# Shaping a minibinder against a Salipiger Tat signal domain protein

The target is a Tat (twin-arginine translocation) pathway signal sequence domain protein from Salipiger, possibly just one domain of it.

Target sequence: MRHQDAGALTGAPVPMCEPGGLVIGSGFVAGAGWAMELAHLAPGHMASLILLARDLYPHGALHDEAYARALLGYDRAREAPEVATGIAMLDAAALGFGYRRYVDMPETLRAGLRQEIPDCAFLARLRRELVTGLYGQPEACAAL

Starting binder, 63 residues: MTEKQQVYKRLLKDAVESYSNEELDELFESLASKGIGPFPPLPEKFLSEEQKREYEEWKKKYL

Computed backbone of the complex, before any changes:
Amino acid sequence: MRHQDAGALTGAPVPMCEPGGLVIGSGFVAGAGWAMELAHLAPGHMASLILLARDLYPHGALHDEAYARALLGYDRAREAPEVATGIAMLDAAALGFGYRRYVDMPETLRAGLRQEIPDCAFLARLRRELVTGLYGQPEACAAL
Amino acid sequence: MTEKQQVYKRLLKDAVESYSNEELDELFESLASKGIGPFPPLPEKFLSEEQKREYEEWKKKYL
């Protein structure tokens, strides 16, 4: 995004941007008014999980931070490689649609891709984590 | 996290542990349609009899 052009933000390295306006850097993911340090997940993988989480269980009233909190169970040594593998599988499938990454695809094509892999264990686990992680956050659910 | 929140989250997690994708999506739709405010009501058709008793005790203690 061009948010920092014209002077107020000078001299600092710009973190890599992801779809949905999220910003990643070394060991963190951030959005408007929030940031989260990650111990094991690559920050780009958390950003991809947030988009994927919205694809599976959309709530326009929930802030990205609520989705990130629901997904923090993946920020562990055992789970982070499983996330990396699951995202790599989705990215490989995205190549068949002409995209380098799942998150680069338009929403309708992402839905079509998911319909072609109905028995995906990664997505099945993600659904369970989201139901407990989103609806286990009473402050987030107050906005619904 | 408070004890109220911890117990609610555990009850929700226990209820969904063995659910299929279709059951999880159905639960999502039910909670989304009924969830207003914190601690959305758990749909009892997805709870075992033991889980229903635990949920009733939780409601008595915290609501």
């Amino acid at each position: 995004m061009r948010h920092q052009d014209a002077g107020a933000l000078t001299g600092a390295p710009v973190p890599m941007c992801e779809p949905g306006g999220l910003v990643i850097g070394s060991g963190f993911v951030a959005g408007a008014g929030w940031a989260m340090e990650l111990a094991h997940l690559a920050p780009g993988h958390m950003a991809s999980l947030i988009l994927l989480a919205r694809d599976l269980y959309p709530h326009g009233a929930l802030h990205d931070e609520a989705y990130a909190r629901a997904l923090l169970g993946y920020d562990r040594a055992r789970e982070a490689p499983e996330v990396a593998t699951g995202i790599a599988m989705l990215d490989a499938a995205a190549l068949g649609f002409g995209y380098r990454r799942y998150v680069d695809m338009p929403e309708t094509l992402r839905a079509g891709l998911r319909q072609e892999i109905p028995d995906c264990a990664f997505l099945a686990r993600l659904r369970r984590e989201l139901v407990t992680g989103l609806y286990g956050q009473p402050e987030a659910c107050a906005a619904l | 996290m408070t004890e109220k929140q911890q117990v609610y989250k555990r009850l929700l997690k226990d209820a969904v542990e063995s659910y299929s994708n279709e059951e999880l999506d159905e639960l999502f739709e039910s909670l989304a349609s009924k969830g207003i405010g914190p601690f959305p009501p758990l749909p009892e058709k997805f709870l075992s009899e033991e889980q229903k008793r635990e949920y009733e005790e939780w409601k008595k203690k915290y609501l």

The site is a mostly helical stretch of the target from A124 to A142, flanked by loop residues Y57 and H59. It offers positive charge at R127 and R128, and a largely nonpolar surface around V131, Y135 and P138. The binder meets it with its first two helices and the loop after them.

All structures and outcomes here are computed predictions, not laboratory measurements. Each variant is compared with the parent sequence, the best design up to that point. Residues belong to the binder unless marked as the target's.

## 1. L24T/A32K

In helix 2, L24 rests against target R127 and R128, while A32 only grazes target H59 and Y135. What does L24T/A32K do?

Result: Predicted affinity is much higher, and this becomes the parent sequence. T24 keeps the contact with target R127. K32 lies against target H59 and hydrogen-bonds to the backbone of target P58. Lysine's reach may help engage that loop, though either change could be responsible.

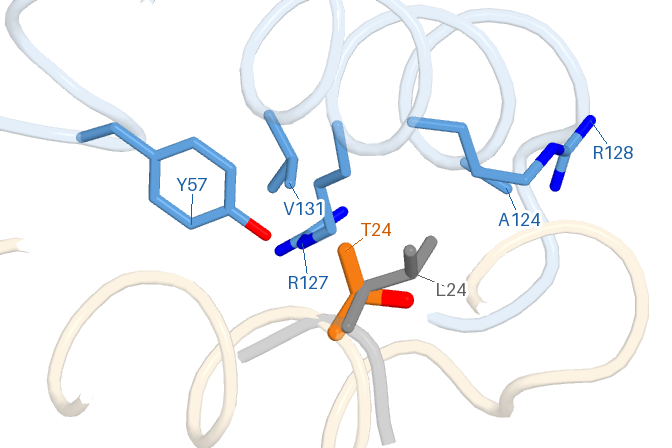
L24T near target Y57, R127, R128 and V131, with the old side chain gray, the new one orange and target residues blue. Each close-up shows one of several predicted models, with close polar atoms joined by dashes; only those that persist from model to model count as bonds in the text.

## 2. T2S/S18D

T2 and S18 are loop residues without lasting target contacts. How does T2S/S18D fare?

Result: The variant ranks far worse and cannot be placed reliably on the target, so it is dropped. The contacts do not explain this.

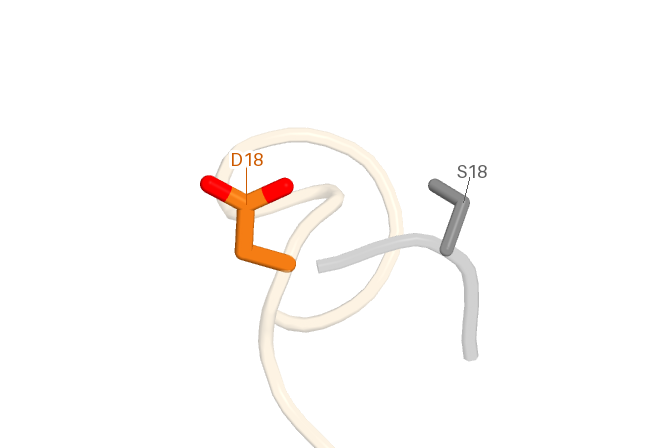
S18D overlaid on the parent's pose, with no target residue near enough to draw.

## 3. T24Q/K32I/P38I

T24 touches target R127, K32 meets target P58 and H59, and loop residue P38 touches target C141. What follows from T24Q/K32I/P38I?

Result: It is predicted to bind much more weakly, with no dependable pose, and the parent sequence stays. Isoleucine cannot make lysine's side-chain hydrogen bond, and losing proline may loosen the loop.

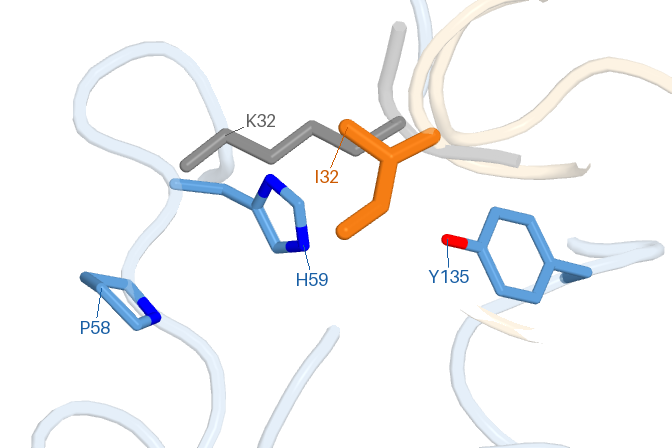
K32I beside target P58, H59 and Y135.

## 4. E17L/P38R

E17 in helix 1 brushes target R128, and P38 sits against target C141. What is the effect of E17L/P38R?

Result: The pair is expected to reduce affinity sharply and is discarded. The binding mode becomes uncertain. Removing a negative charge near an arginine could cost attraction, and a long, charged residue may suit proline's nonpolar spot poorly.

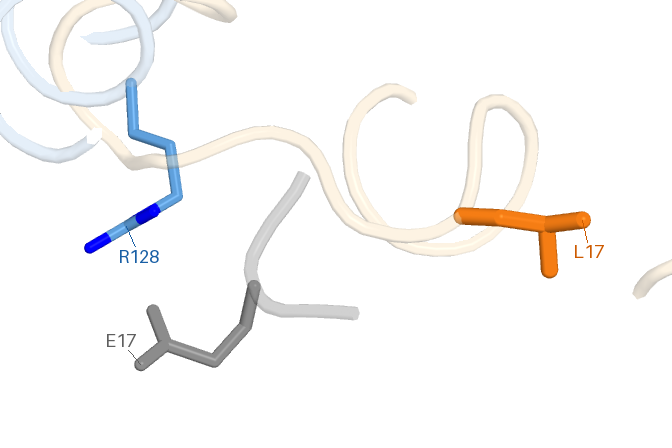
E17L near target R128, overlaid on the parent's pose.

## 5. L12A/K13Q/L31V

In helix 1, L12 touches target T132 and Y135, and K13 touches target T132. L31 in helix 2 also meets target Y135. Where does L12A/K13Q/L31V rank?

Result: Far worse than the parent sequence, which is kept. No convincing complex emerges. Shortening both leucines plausibly strips nonpolar cover from the target's Y135 ring.

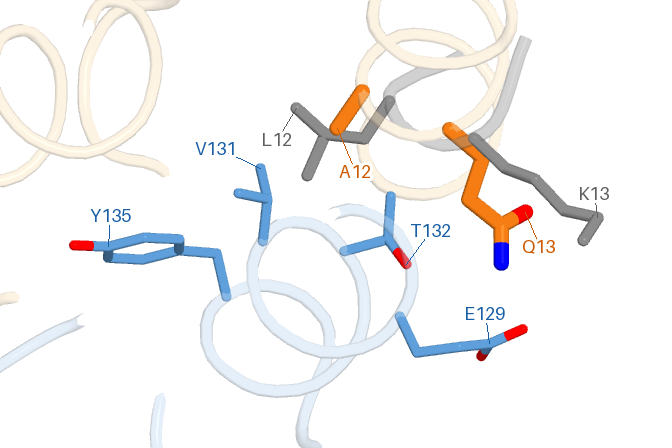
L12A and K13Q with target E129, V131, T132 and Y135.

## 6. V16W/T24L

V16 in helix 1 nestles against target R128 and V131, and T24 meets target R127. What happens with V16W/T24L?

Result: Predicted affinity is much lower, the pose is unreliable, and neither change is kept. Leucine occupied position 24 in the starting design, so suspicion falls on tryptophan, which may be too bulky here.

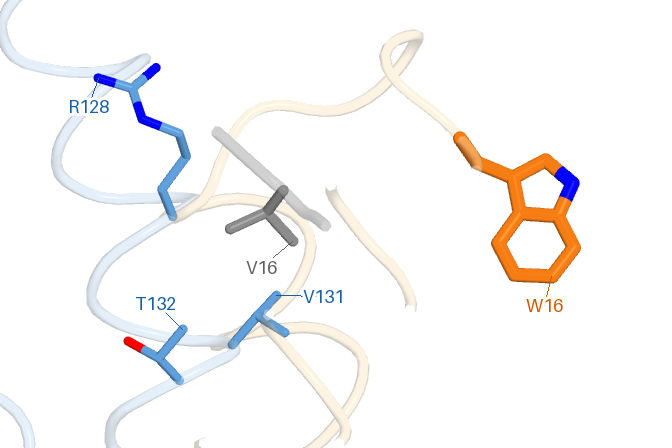
V16W near target R128, V131 and T132, overlaid on the parent's pose.

## 7. K13T/L27V

K13 lies against target T132, and L27 in helix 2 against target V131. How does K13T/L27V compare?

Result: It ranks far worse, lacks a trustworthy pose and is set aside. Both new residues are shorter and branch close to the backbone, which could cost reach and helix stability.

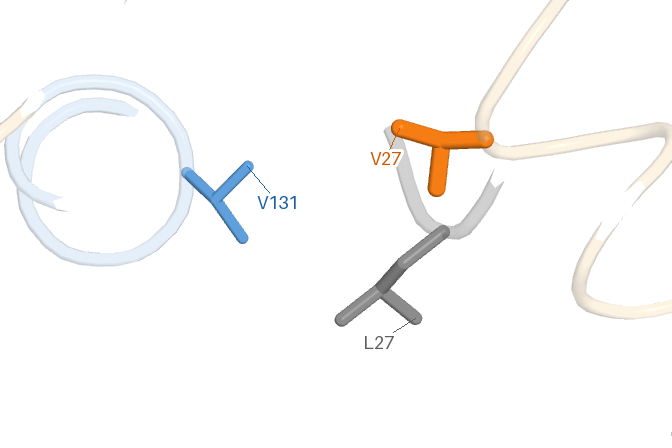
L27V near target V131, overlaid on the parent's pose.

## 8. K9R/L27F

K9 in helix 1 rests on target G136, and L27 on target V131. What does K9R/L27F bring?

Result: This variant is predicted to bind more tightly and becomes the parent sequence. R9 hydrogen-bonds to the backbone of target G136, while F27 has no steady contact here. Glycine leaves its backbone accessible, which probably suits arginine's long hydrogen-bond donor, although the changes are not tested separately.

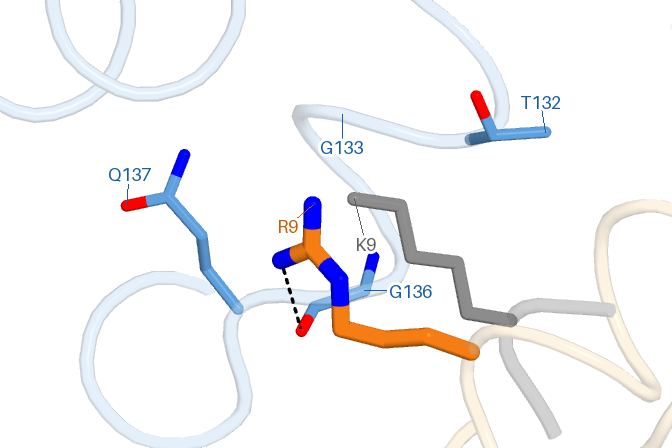
K9R with target T132, G133, G136 and Q137.

## 9. I36L/P38A

In the loop, I36 touches target Y135 and L144 and shares a backbone hydrogen bond with the latter. P38 meets target P138 and A142. What comes of I36L/P38A?

Result: Predicted affinity is far lower, with no well-defined complex, so the parent sequence stands. Alanine lacks proline's rigid ring and may let the loop drift, but I36L could also contribute.

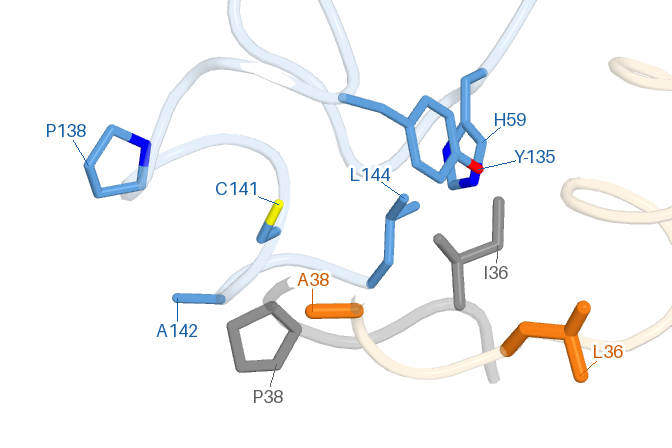
I36L and P38A with target Y135, P138, C141, A142 and L144.

## 10. Q5E/T24L

Q5 in helix 1 touches target P138, and T24 now leans on target V131. How does Q5E/T24L perform?

Result: It ranks about the same and is not adopted. E5 still touches target P138, and L24 meets target R127 and R128. F27 gains contact with target V131, while D25 loses its hydrogen bond to target Y57. These shifts may offset each other, and position 24 seems to accept either residue.

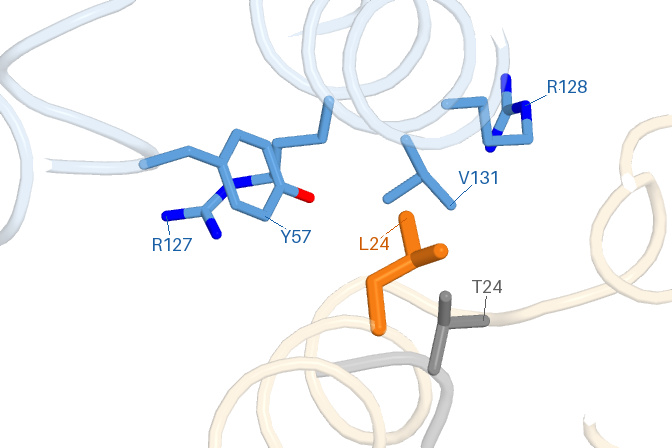
T24L among target Y57, R127, R128 and V131.

## 11. F28A/F39Y

F28 in helix 2 presses on target V131 and Y135, and loop residue F39 on target P138. What does F28A/F39Y do?

Result: The pair is expected to enhance affinity and is carried forward. A28 touches target Y57, and Y39 stays on target P138. Y8 now reaches target G136, and N21 moves its hydrogen bond from the backbone of target A124 to that of target P118. A smaller residue 28 may let the helices settle differently, though tyrosine could share the credit.

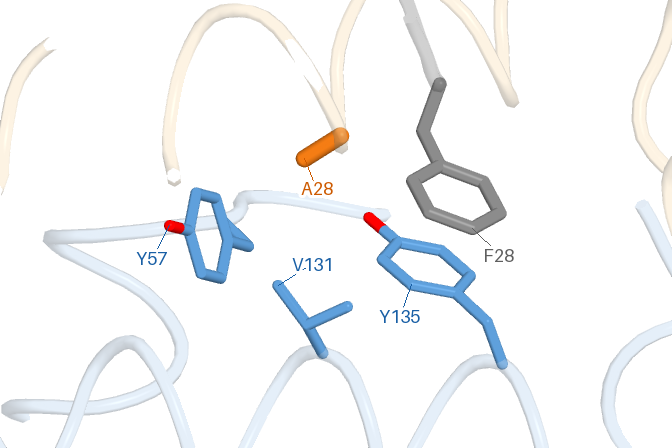
F28A with target Y57, V131 and Y135.

## 12. L12M/E17Q/K32R

L12 lies against target T132 and Y135, E17 skims target R128, and K32 touches target H59. What is predicted for L12M/E17Q/K32R?

Result: It is predicted to bind more weakly and is not kept. The new residues retain those contacts and M12 adds target G136, but N21 slips off target A124 and P38 off target A142. Methionine's flexibility or the lost negative charge might be the cost.

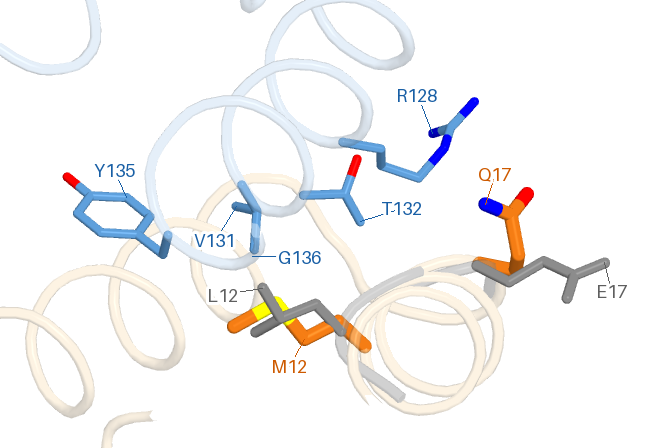
L12M and E17Q with target R128, V131, T132, Y135 and G136.

## 13. Y19M/A28P/Y62F

Loop residue Y19 grazes target R128, A28 touches target Y57, and Y62 in helix 3 has no regular target contact. How does Y19M/A28P/Y62F fare?

Result: Predicted affinity is essentially unchanged, so the parent sequence remains. The M19 backbone hydrogen-bonds to target R128, and P28 touches target Y57, V131 and Y135. N21 trades its bond to target P118 for one to target R128. Proline's compact ring may fit well enough to offset its usual strain on a helix.

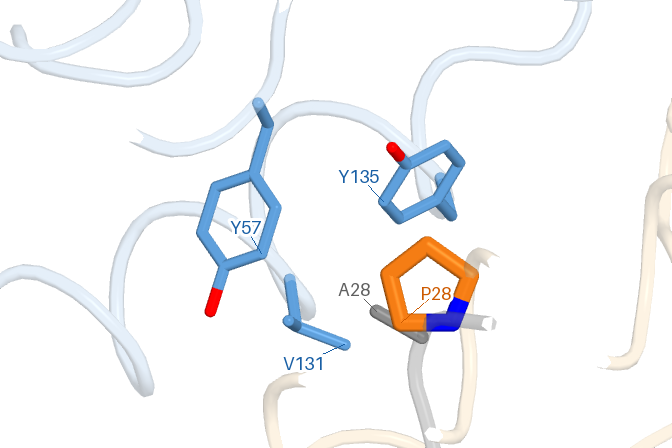
A28P with target Y57, V131 and Y135.

## 14. L12F/E17Q/Y19R

L12 contacts target T132 and Y135, while E17 and Y19 sit at the fringe of target R128. Where does L12F/E17Q/Y19R land?

Result: It ranks far worse, without a credible pose, and is dropped. Phenylalanine may crowd leucine's spot, and the other changes make the surface near target R128 more positive, which could repel it.

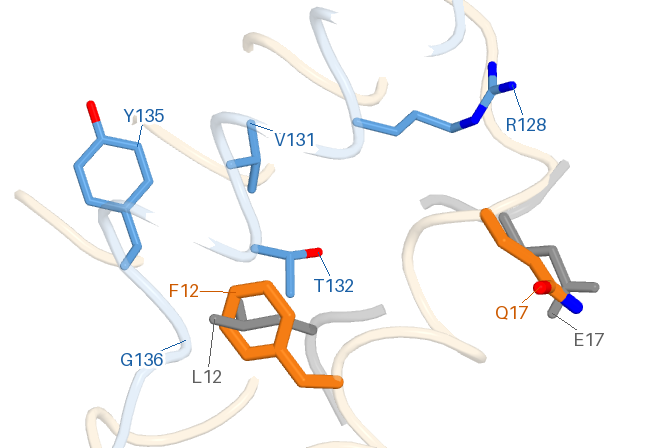
L12F and E17Q with target R128, V131, T132, Y135 and G136.

## 15. V16G/P38N

V16 meets target R128 and V131, and P38 meets target P138 and A142. What is the effect of V16G/P38N?

Result: The variant is predicted to bind far more weakly and is rejected. Its placement is uncertain. Both changes remove nonpolar surface and free the backbone, probably loosening helix 1 and the loop.

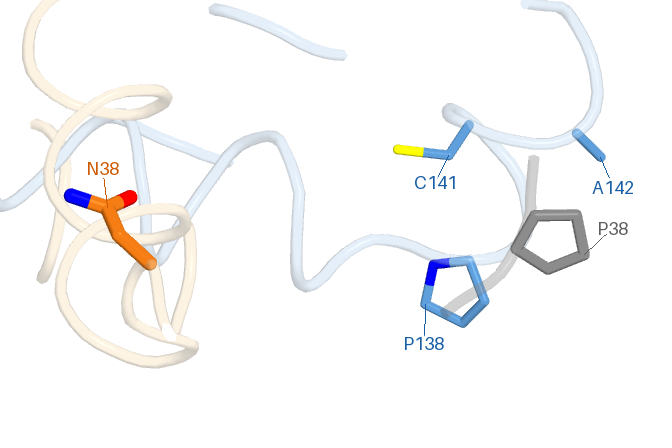
P38N near target P138, C141 and A142, overlaid on the parent's pose.

## 16. L12V/G37D

L12 rests on target T132 and Y135, and loop residue G37 lightly touches target C141 and A142. What follows from L12V/G37D?

Result: Predicted affinity is much lower, no clear pose forms, and the parent sequence stays. Valine may fall short of the target surface, while aspartate may hinder a turn that glycine allows.

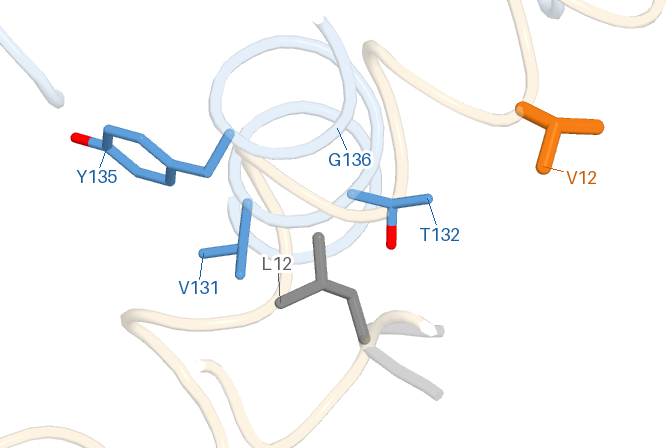
L12V near target V131, T132, Y135 and G136, overlaid on the parent's pose.

## 17. V16T/S30A/I36S

V16 touches target R128 and V131, S30 in helix 2 makes no steady target contact, and I36 lies against target Y135, C141 and L144. How does V16T/S30A/I36S compare?

Result: It ranks better and becomes the parent sequence. T16 keeps the contact with target V131, while A30 and S36 hold none. The K13 backbone gains a hydrogen bond to target T132, and P40 reaches target C141. Threonine preserves valine's shape and alanine may steady the helix, but no change is isolated. The I36 side chain appears dispensable.

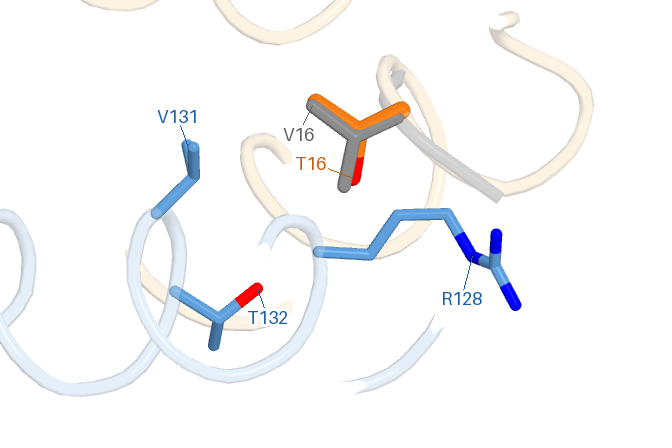
V16T with target R128, V131 and T132.

## 18. R9Y/N21Q/T24M

R9 touches target T132 and G136. In helix 2, N21 hydrogen-bonds to the backbone of target P118 and touches target A124 and R127, while T24 meets target R127 and R128. What does R9Y/N21Q/T24M do?

Result: These changes are expected to reduce affinity greatly and are not kept. The complex is poorly defined. Tyrosine's rigid ring may not fit where arginine lies, and the longer glutamine may misplace the hydrogen bond.

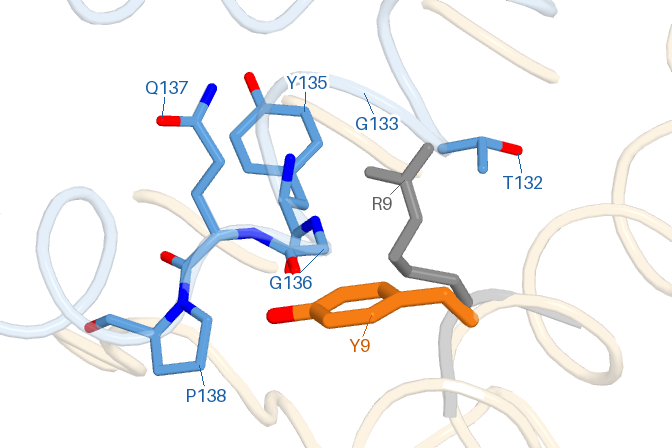
R9Y near target T132, Y135, G136 and P138, overlaid on the parent's pose.

## The resulting design

Variant 17 is the best overall, carrying K9R/V16T/L24T/L27F/F28A/S30A/A32K/I36S/F39Y. It is predicted to bind far more tightly than the starting design, with a confidently modelled interface.

Final sequence: MTEKQQVYRRLLKDATESYSNEETDEFAEALKSKGSGPYPPLPEKFLSEEQKREYEEWKKKYL

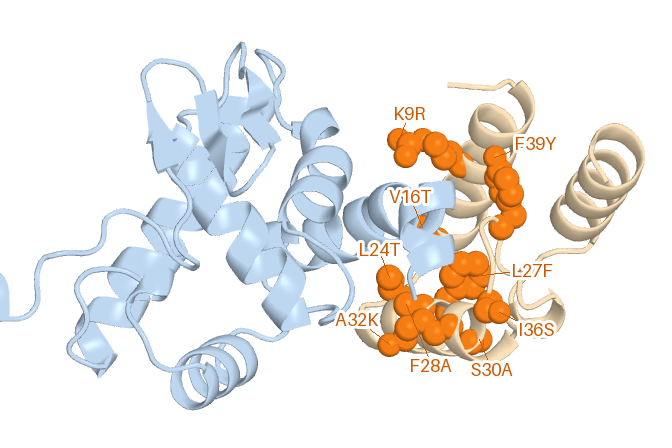
The whole final complex, with the target pale blue, the binder pale orange and side chains that differ from the start as orange spheres.

## What does this target want from a binder?

Because changes always come in groups, these preferences are inferences. The predictions favor nonpolar cover on the target's V131, T132 and Y135, with leucines at 12 and 31, a valine-sized residue at 16 and phenylalanine at 27. Position 28 can be small, and 24 takes threonine or leucine.

Around that core, they favor polar side chains with suitable reach: Q5 and R9 at target G136, N21 at the backbone of target P118, and K32 at target H59. D25, never varied, forms a salt bridge with target R127 and a hydrogen bond with target Y57. In the loop, the rings of P38, Y39 and P40 cover target P138 and C141.

The predictions argue against replacing L12 or P38, since every variant that does so ranks worse. They also disfavor variants with tryptophan or glycine at 16, shortened residues at 13, 27 or 31, or no negative charge at 17, near target R128.